The target is a HEAT repeat domain-containing protein from Myxococcus, shown here as a sequence that may be a single domain of it.

Target sequence: MDKGTPTARRTLAVSSLALVDPSGGAATIRDVLEDAKAPAEVRASAADALRRCLGLDAIPTLITRLKDPESQVREAVAVALGRLGGQQARQALEDRLPIEERALVREALQRGLTLVEP

Starting minibinder sequence: SFEDSEEYLEALREFIDELLEKIKEIIDEAEDFDDDDDEDFVRKIQDIRDEKYEYFDEHGVDYEVGRKLIRKGLKKILGLDVLD

Folding the sequences together gives this model.
Amino acid sequence: MDKGTPTARRTLAVSSLALVDPSGGAATIRDVLEDAKAPAEVRASAADALRRCLGLDAIPTLITRLKDPESQVREAVAVALGRLGGQQARQALEDRLPIEERALVREALQRGLTLVEP
Amino acid sequence: SFEDSEEYLEALREFIDELLEKIKEIIDEAEDFDDDDDEDFVRKIQDIRDEKYEYFDEHGVDYEVGRKLIRKGLKKILGLDVLD
């Protein structure tokens, strides 16, 4: 069976890389998230790491990844957008929810909408 | 000399290992926090970044070599082999 929290540790480790090496770490994380050939687990971790490192500047990239072919990535992106908040994040989550076919991703989108609303 | 090179490399390895252990501890503390703890995590890691730069400057460590050692260590400890 799967380990308990490897995604959370990977996210924090990727964030640590960007924060310890600011000269190229954040750009590397964005490139990974946008690279369809990168493994889904890594792209999912990159979504939360990008949120932590770029804050609101991550929103445009995260919005484009709500249509990532891997459900694991779409889940992570939805939560990241919800934690960042703002009208653009809210609108993107609302637009994606009715067309999302995977139950776990719909749950993540709804969670993101809850987080976005104070 | 060869002995001086080995002493330099051993000291650097020890510093990197200690730095990585500190990062691991910060990650362990942060693993279950919510958004309100993000600033604390960021600040703690930025302190580690500053400690790294000070050591590298003081001991003449090439920044690219130091960066690769830290990336390698993080990949091993945290399973991030795919971030090349």

All the structures and binding outcomes described here are computed predictions, not measurements.

The first candidate carries two mutations, F41Y on the binder's second helix and L74F on its third. Together they are expected to help binding. Phe41 rests only against the target's Leu12, whereas Tyr41 lies against target Ser15 and Leu19 and forms hydrogen bonds with the Ser16 side chain and the backbone of Leu12 and Ser16. At binder position 74, leucine reaches target Leu17, and the broader phenylalanine ring covers Ala13 and Ser16 as well. The binder also gains a salt bridge from Lys52 to target Asp21 and loses one from Asp38 to target Arg52. Both rings seem suited to a helix face that mixes hydrophobic side chains with small polar ones, though their contributions cannot be separated. This candidate becomes the parent, the best design so far and the basis for further mutations.

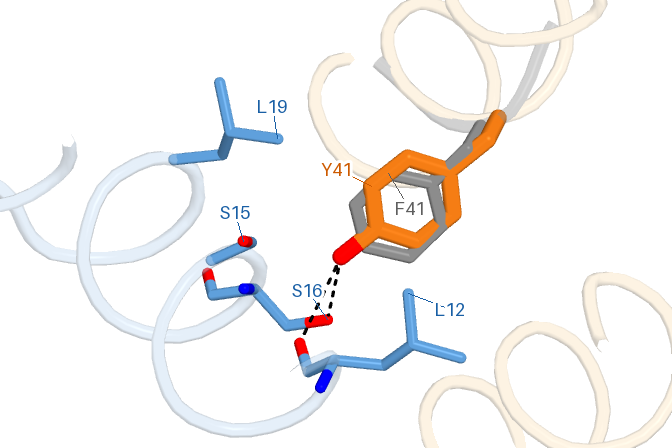
F41Y near target Leu12, Ser15, Ser16 and Leu19, with the old binder laid onto the new pose, the old side chain in gray, the new one in orange and target residues in blue. Dashes in these pictures mark polar contacts in a single prediction; the text follows the consensus of the predictions, so the two can differ.

The next candidate makes the single mutation F74H, which is predicted to be deleterious. His74 stays against target Ser16 and Leu17 and adds hydrogen bonds to the serine and to the leucine's backbone. However, it no longer covers Ala13, and the binder's Tyr41 loses its bond to the Ser16 side chain. The likely lesson is that new hydrogen bonds do not repay the cost of burying a smaller, more polar ring on this patch. The parent keeps Phe74.

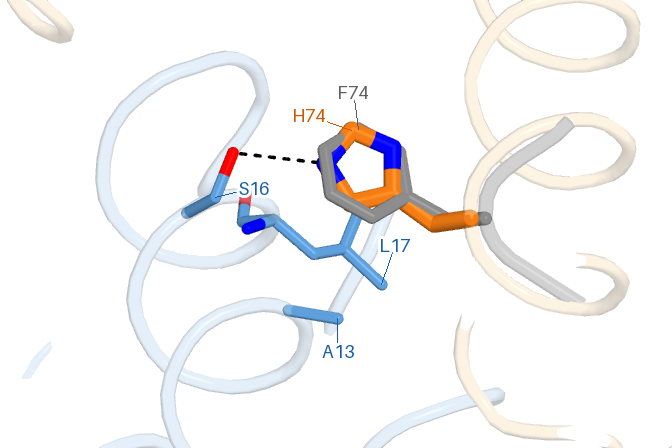
F74H beside target Ala13, Ser16 and Leu17.

Combining K52D, on the second helix, with F74L is expected to hurt badly. No reliable binding arrangement emerges, so there are no new contacts to examine. In the parent, Lys52 donates a hydrogen bond to the backbone of target Val20 and pairs with Asp21. An aspartate cannot donate that bond and would bring negative charge toward an acidic residue. Leucine at position 74 gives up the broad ring, but the starting design accommodates it, which casts more suspicion on the charge reversal. Neither mutation is kept.

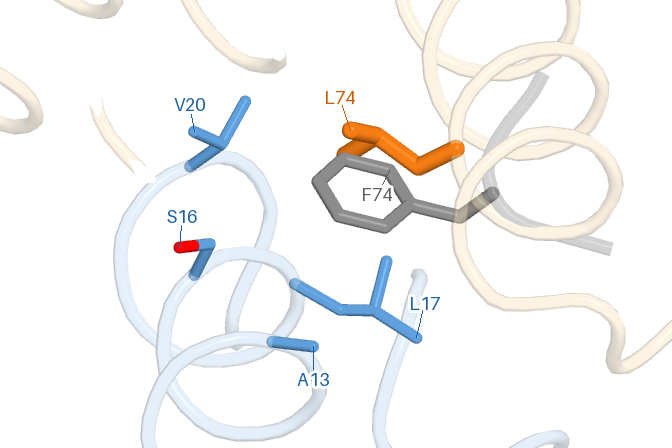
F74L with target Ala13, Ser16, Leu17 and Val20.

On the binder's first helix, D28L is predicted to be deleterious. Asp28 forms a salt bridge with the target's Arg9, while Leu28 only grazes that arginine. Farther away, the salt bridge between binder Lys52 and target Asp21 also disappears. Leucine may be a poor match for this charged surface, but the cost could also come from the more distant change. The parent is unchanged.

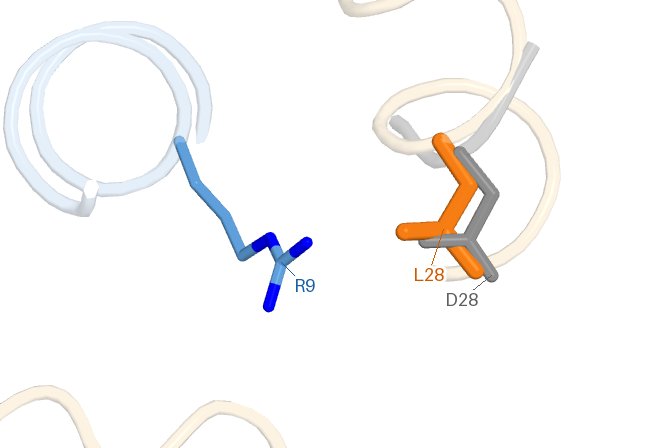
D28L near target Arg9, with the old binder superimposed on the new pose.

A candidate pairing I27T on the first helix with I77M on the third is expected to hurt binding. Ile27 sits against target Arg9, Leu12 and Ala13, and the smaller, more polar threonine retains only Leu12. At binder position 77, both isoleucine and methionine merely brush target Arg10 and Ala13. The loss of hydrophobic coverage at position 27 is the more visible explanation, although the methionine may contribute. Both isoleucines stay.

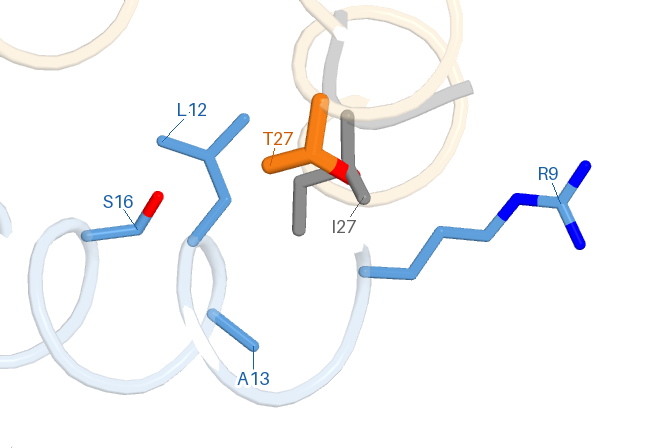
I27T among target Arg9, Leu12, Ala13 and Ser16.

The mutation L20F, on the first helix, is predicted to be beneficial. Neither leucine nor phenylalanine makes a lasting contact with the target here, and the only change at the interface is that binder Ile23 no longer rests on target Val20. The contacts do not explain the gain. A larger side chain might alter how the binder's own helices fit together, but that is conjecture. The Phe20 candidate becomes the parent.

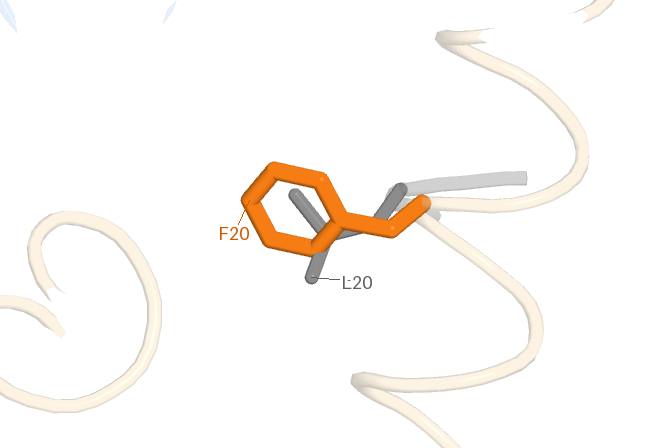
L20F, with no target residue close enough to be drawn.

Shortening a side chain on the second helix with I45V is expected to hurt considerably. Val45 touches the same target residues as Ile45, namely Ser16 and Leu19. Elsewhere, binder Glu31 loses target Ala8, while binder Arg71 gains a salt bridge with Asp21 and a contact with Gly24. These changes hardly account for so large a penalty. Valine is one carbon smaller, so it plausibly fills the space less snugly while keeping the same neighbors. Ile45 is retained.

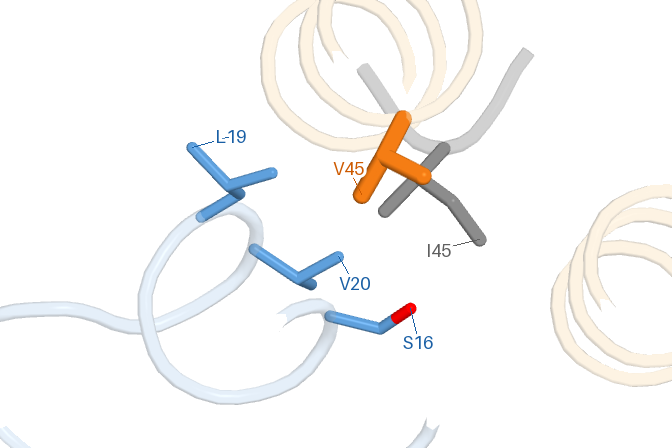
I45V facing target Ser16, Leu19 and Val20.

Farther along that helix, R49N and K52R together are predicted to be strongly deleterious. Asn49 preserves the arginine's contact with target Val20 and adds a hydrogen bond to its backbone. Arg52 bonds to that backbone just as Lys52 does, and binder Ile77 picks up target Arg9. Nothing in these contacts explains the drop. Arginine keeps the charge of lysine but ends in a wide, flat group that may fit less well here. The candidate is set aside.

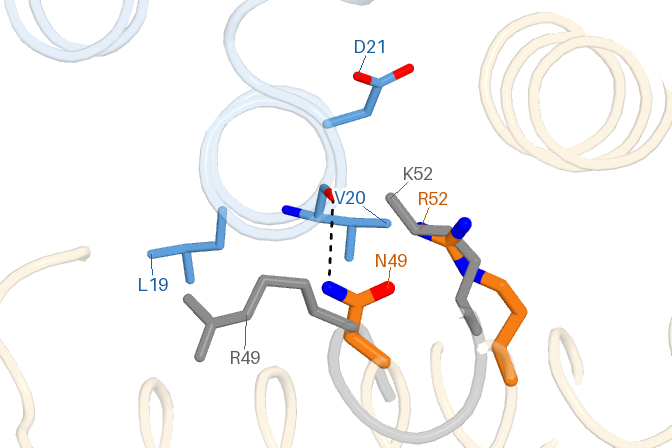
R49N and K52R near target Leu19, Val20 and Asp21.

When R49N is instead paired with L83P, in the binder's terminal loop, the result is predicted to be neutral. Asn49 again lies against target Val20, this time without the hydrogen bond, and neither leucine nor proline at position 83 engages the target consistently. Binder Arg71 gains contacts with target Asp21 and Gly24, and binder Ile77 with Arg9, to no net advantage. Asparagine thus appears tolerable at position 49, which suggests that the preceding penalty comes from K52R or from the combination. The parent stays as it is.

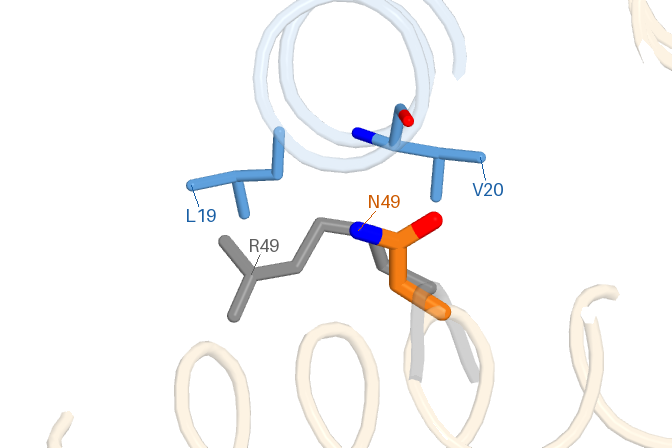
R49N beside target Leu19 and Val20.

The pair E31A and I77K, on the first and third helices, is expected to hurt. Glu31 lies along target Ala8 and Arg9 and is hydrogen-bonded to the Arg9 backbone, whereas alanine keeps only a contact with Arg9. Ile77 rests on target Ala13, but Lys77 finds no stable partner, perhaps because its charge is unwelcome near the target's Arg9 and Arg10. The binder shifts, and its Phe74, Lys75 and Leu78 lose target Ala13, Thr28 and Arg10, respectively. New salt bridges from binder Asp38 to target Arg51 and Arg52 apparently do not compensate. Neither mutation is carried forward.

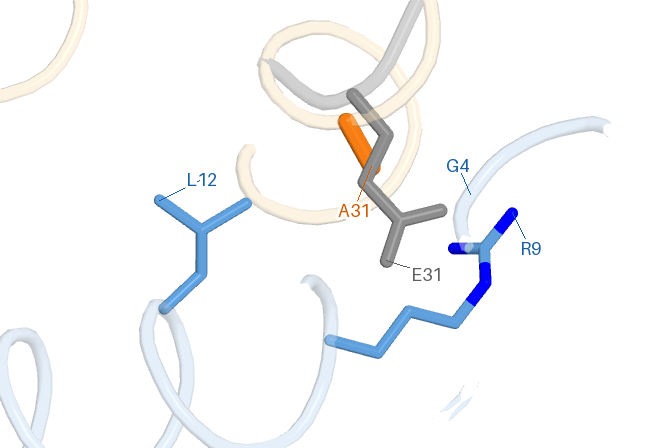
E31A near target Gly4, Arg9 and Leu12, with the old binder overlaid on the new pose.

A large deleterious effect is predicted for E31L together with R49I. The complex has no dependable modelled arrangement. Leucine cannot reproduce the side-chain hydrogen bonding of Glu31 at target Arg9, and isoleucine replaces the long, flexible Arg49 beside target Val20 with a stiff, branched group. Either change could be responsible, and extra hydrophobicity evidently offers no automatic benefit at these two sites. The parent keeps Glu31 and Arg49.

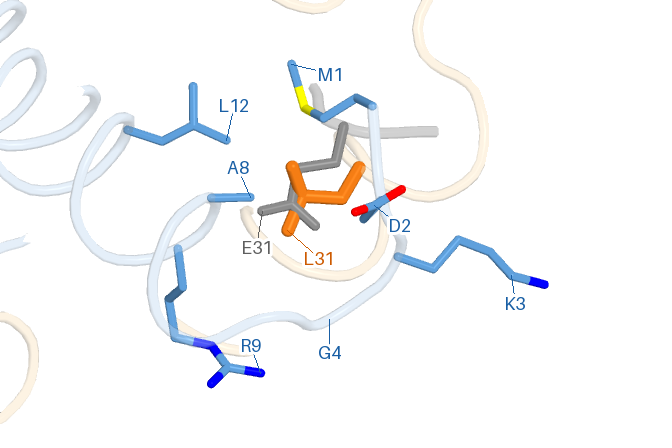
E31L near the target's amino terminus and its Ala8, Arg9 and Leu12.

Introducing I48R on the second helix along with F74N is expected to hurt severely. Here too, the binder cannot be placed on the target with confidence. In the parent, Phe74 spans target Ala13, Ser16, Leu17 and Val20, a surface that a small amide could scarcely cover. Ile48 only skims target Val20, but arginine would put a bulky charged group next to that hydrophobic residue. The two effects cannot be told apart, and both mutations are dropped.

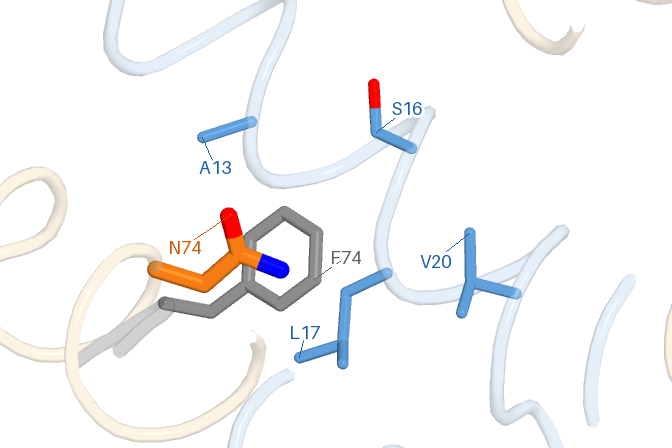
F74N with target Ala13, Ser16, Leu17 and Val20.

With I27M as its partner, F74N gives a candidate in which the changes are predicted to be strongly deleterious. Met27 keeps the isoleucine's contacts with target Arg9, Leu12 and Ala13, but Asn74 holds on to Leu17 alone. The binder moves, breaking the hydrogen bonds from its Glu31 to the target's Arg9 backbone and from its Tyr41 to the Ser16 backbone, although it makes some new contacts around target Val20 and Asp21. Taken with the histidine result, this suggests that a large nonpolar side chain at position 74 helps seat the whole binder. The parent is retained.

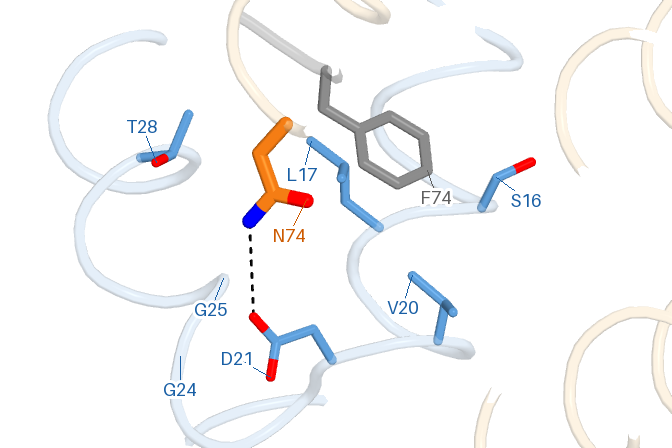
F74N with nearby target residues including Ser16, Leu17, Val20 and Asp21.

The combination of D28N and R71I, on the first and third helices, is expected to help. Asn28 gives up the aspartate's salt bridge and makes only glancing contact with target Arg9. Arg71 barely reaches target Gly24 and Thr28, while Ile71 settles against Gly24. Glycine has no side chain, so it leaves a stretch of helix that a compact hydrophobic group can approach closely. That may explain the gain, though neither mutation is tested alone. The salt bridge at position 28 is evidently dispensable here, so its loss may not be the whole reason for the earlier D28L penalty. This candidate becomes the parent.

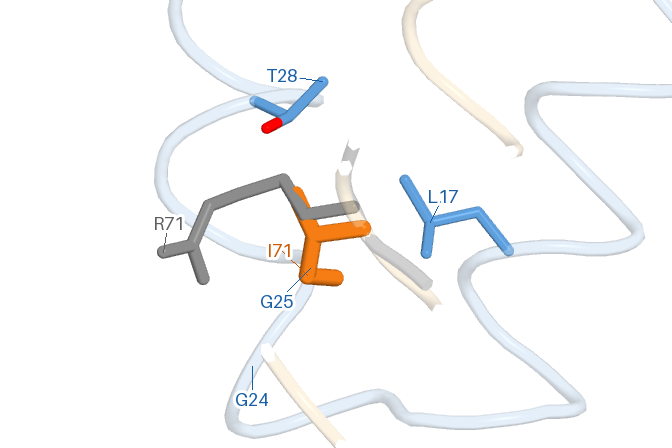
R71I near target Leu17, Gly24, Gly25 and Thr28.

On its own, I45M is predicted to be deleterious. Met45 keeps target Ser16 and Leu19 and extends to Val20, and the binder's Tyr41, Ile48 and Leu78 each gain an interaction with the target. More contacts therefore need not mean better predicted binding. Since both the shorter valine and the longer, more flexible methionine fare worse, the site seems to favor the particular size and shape of isoleucine. The parent keeps Ile45.

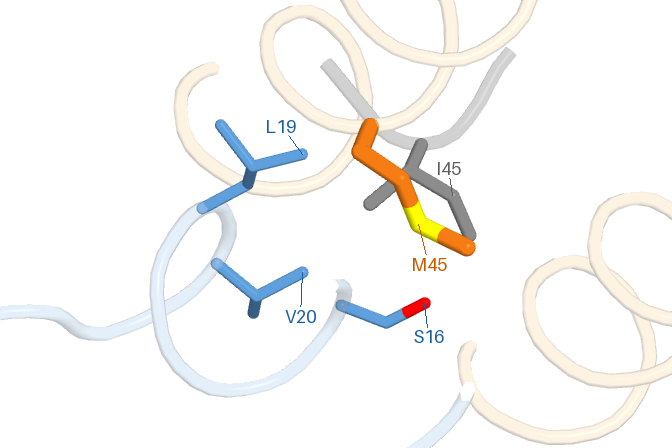
I45M against target Ser16, Leu19 and Val20.

A candidate with Y41F and L78F is expected to hurt greatly. Without the hydroxyl, binder residue 41 loses its hydrogen bonds to target Leu12 and Ser16 and its contact with Ser15, leaving only the ring against Leu12. On the third helix, Phe78 keeps target Ala13 but loses the leucine's contact with Arg10. The binder also loses its Lys52 salt bridge to target Asp21 and its Ile71 contact with Gly24, while Asp38 regains target Arg52. The result is consistent with the tyrosine hydroxyl acting as an anchor, although the bulkier ring at position 78 may share the blame. Neither mutation is adopted.

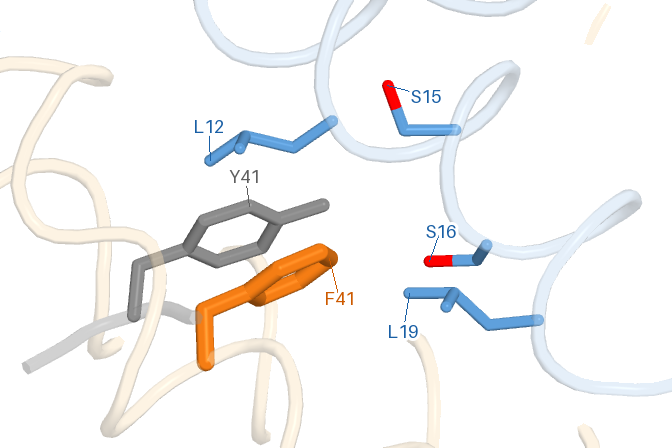
Y41F beside target Leu12, Ser15, Ser16 and Leu19.

The best design overall carries L20F, D28N, F41Y, R71I and L74F. It is predicted to bind far better than the starting design, and its interface is modelled with confidence.

Final sequence: SFEDSEEYLEALREFIDELFEKIKEIINEAEDFDDDDDEDYVRKIQDIRDEKYEYFDEHGVDYEVGRKLIIKGFKKILGLDVLD

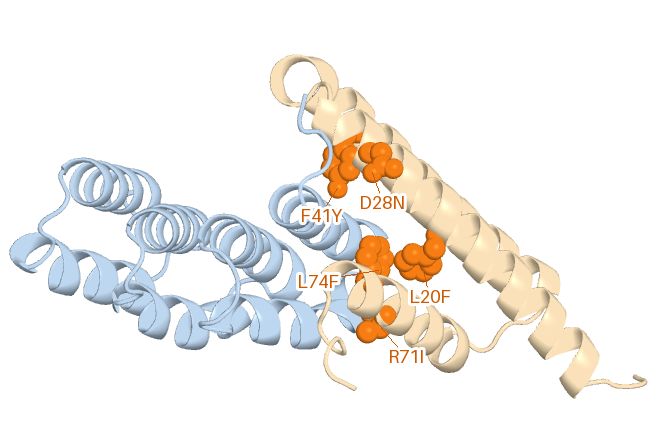
The whole final complex, with the target in pale blue, the binder in pale orange and the side chains that differ from the start as orange spheres.

For this target, the predictions favor a binder that closely covers the helix face from Arg9 to Val20. At the center, they favor phenylalanine at binder position 74 over target Ser16, Leu17 and Val20, isoleucine at 45 against Ser16 and Leu19, and tyrosine at 41, where the hydroxyl can bond to Ser16 and the nearby backbone. The binder's Ile27, Ile77 and Leu78 extend the hydrophobic cover around target Ala13, and Ile71 adds a contact at Gly24. Phenylalanine is also preferred at binder position 20, for reasons the interface does not reveal.

Around this center, the favored design keeps polar side chains: Glu31 at the target's Arg9, and Lys52 and Arg67 at the target's Asp21. Binder positions 28 and 49 appear to accept asparagine. The predictions argue against a polar residue at 74, valine or methionine at 45, and leucine at 28. On the less certain evidence of paired mutations, they also discourage replacing Lys52 or Glu31, shrinking Ile27, enlarging Leu78, removing the Tyr41 hydroxyl, or placing a positive charge at 48 or 77. Extra hydrogen bonds and salt bridges are not expected to make up for a poorer fit at the center.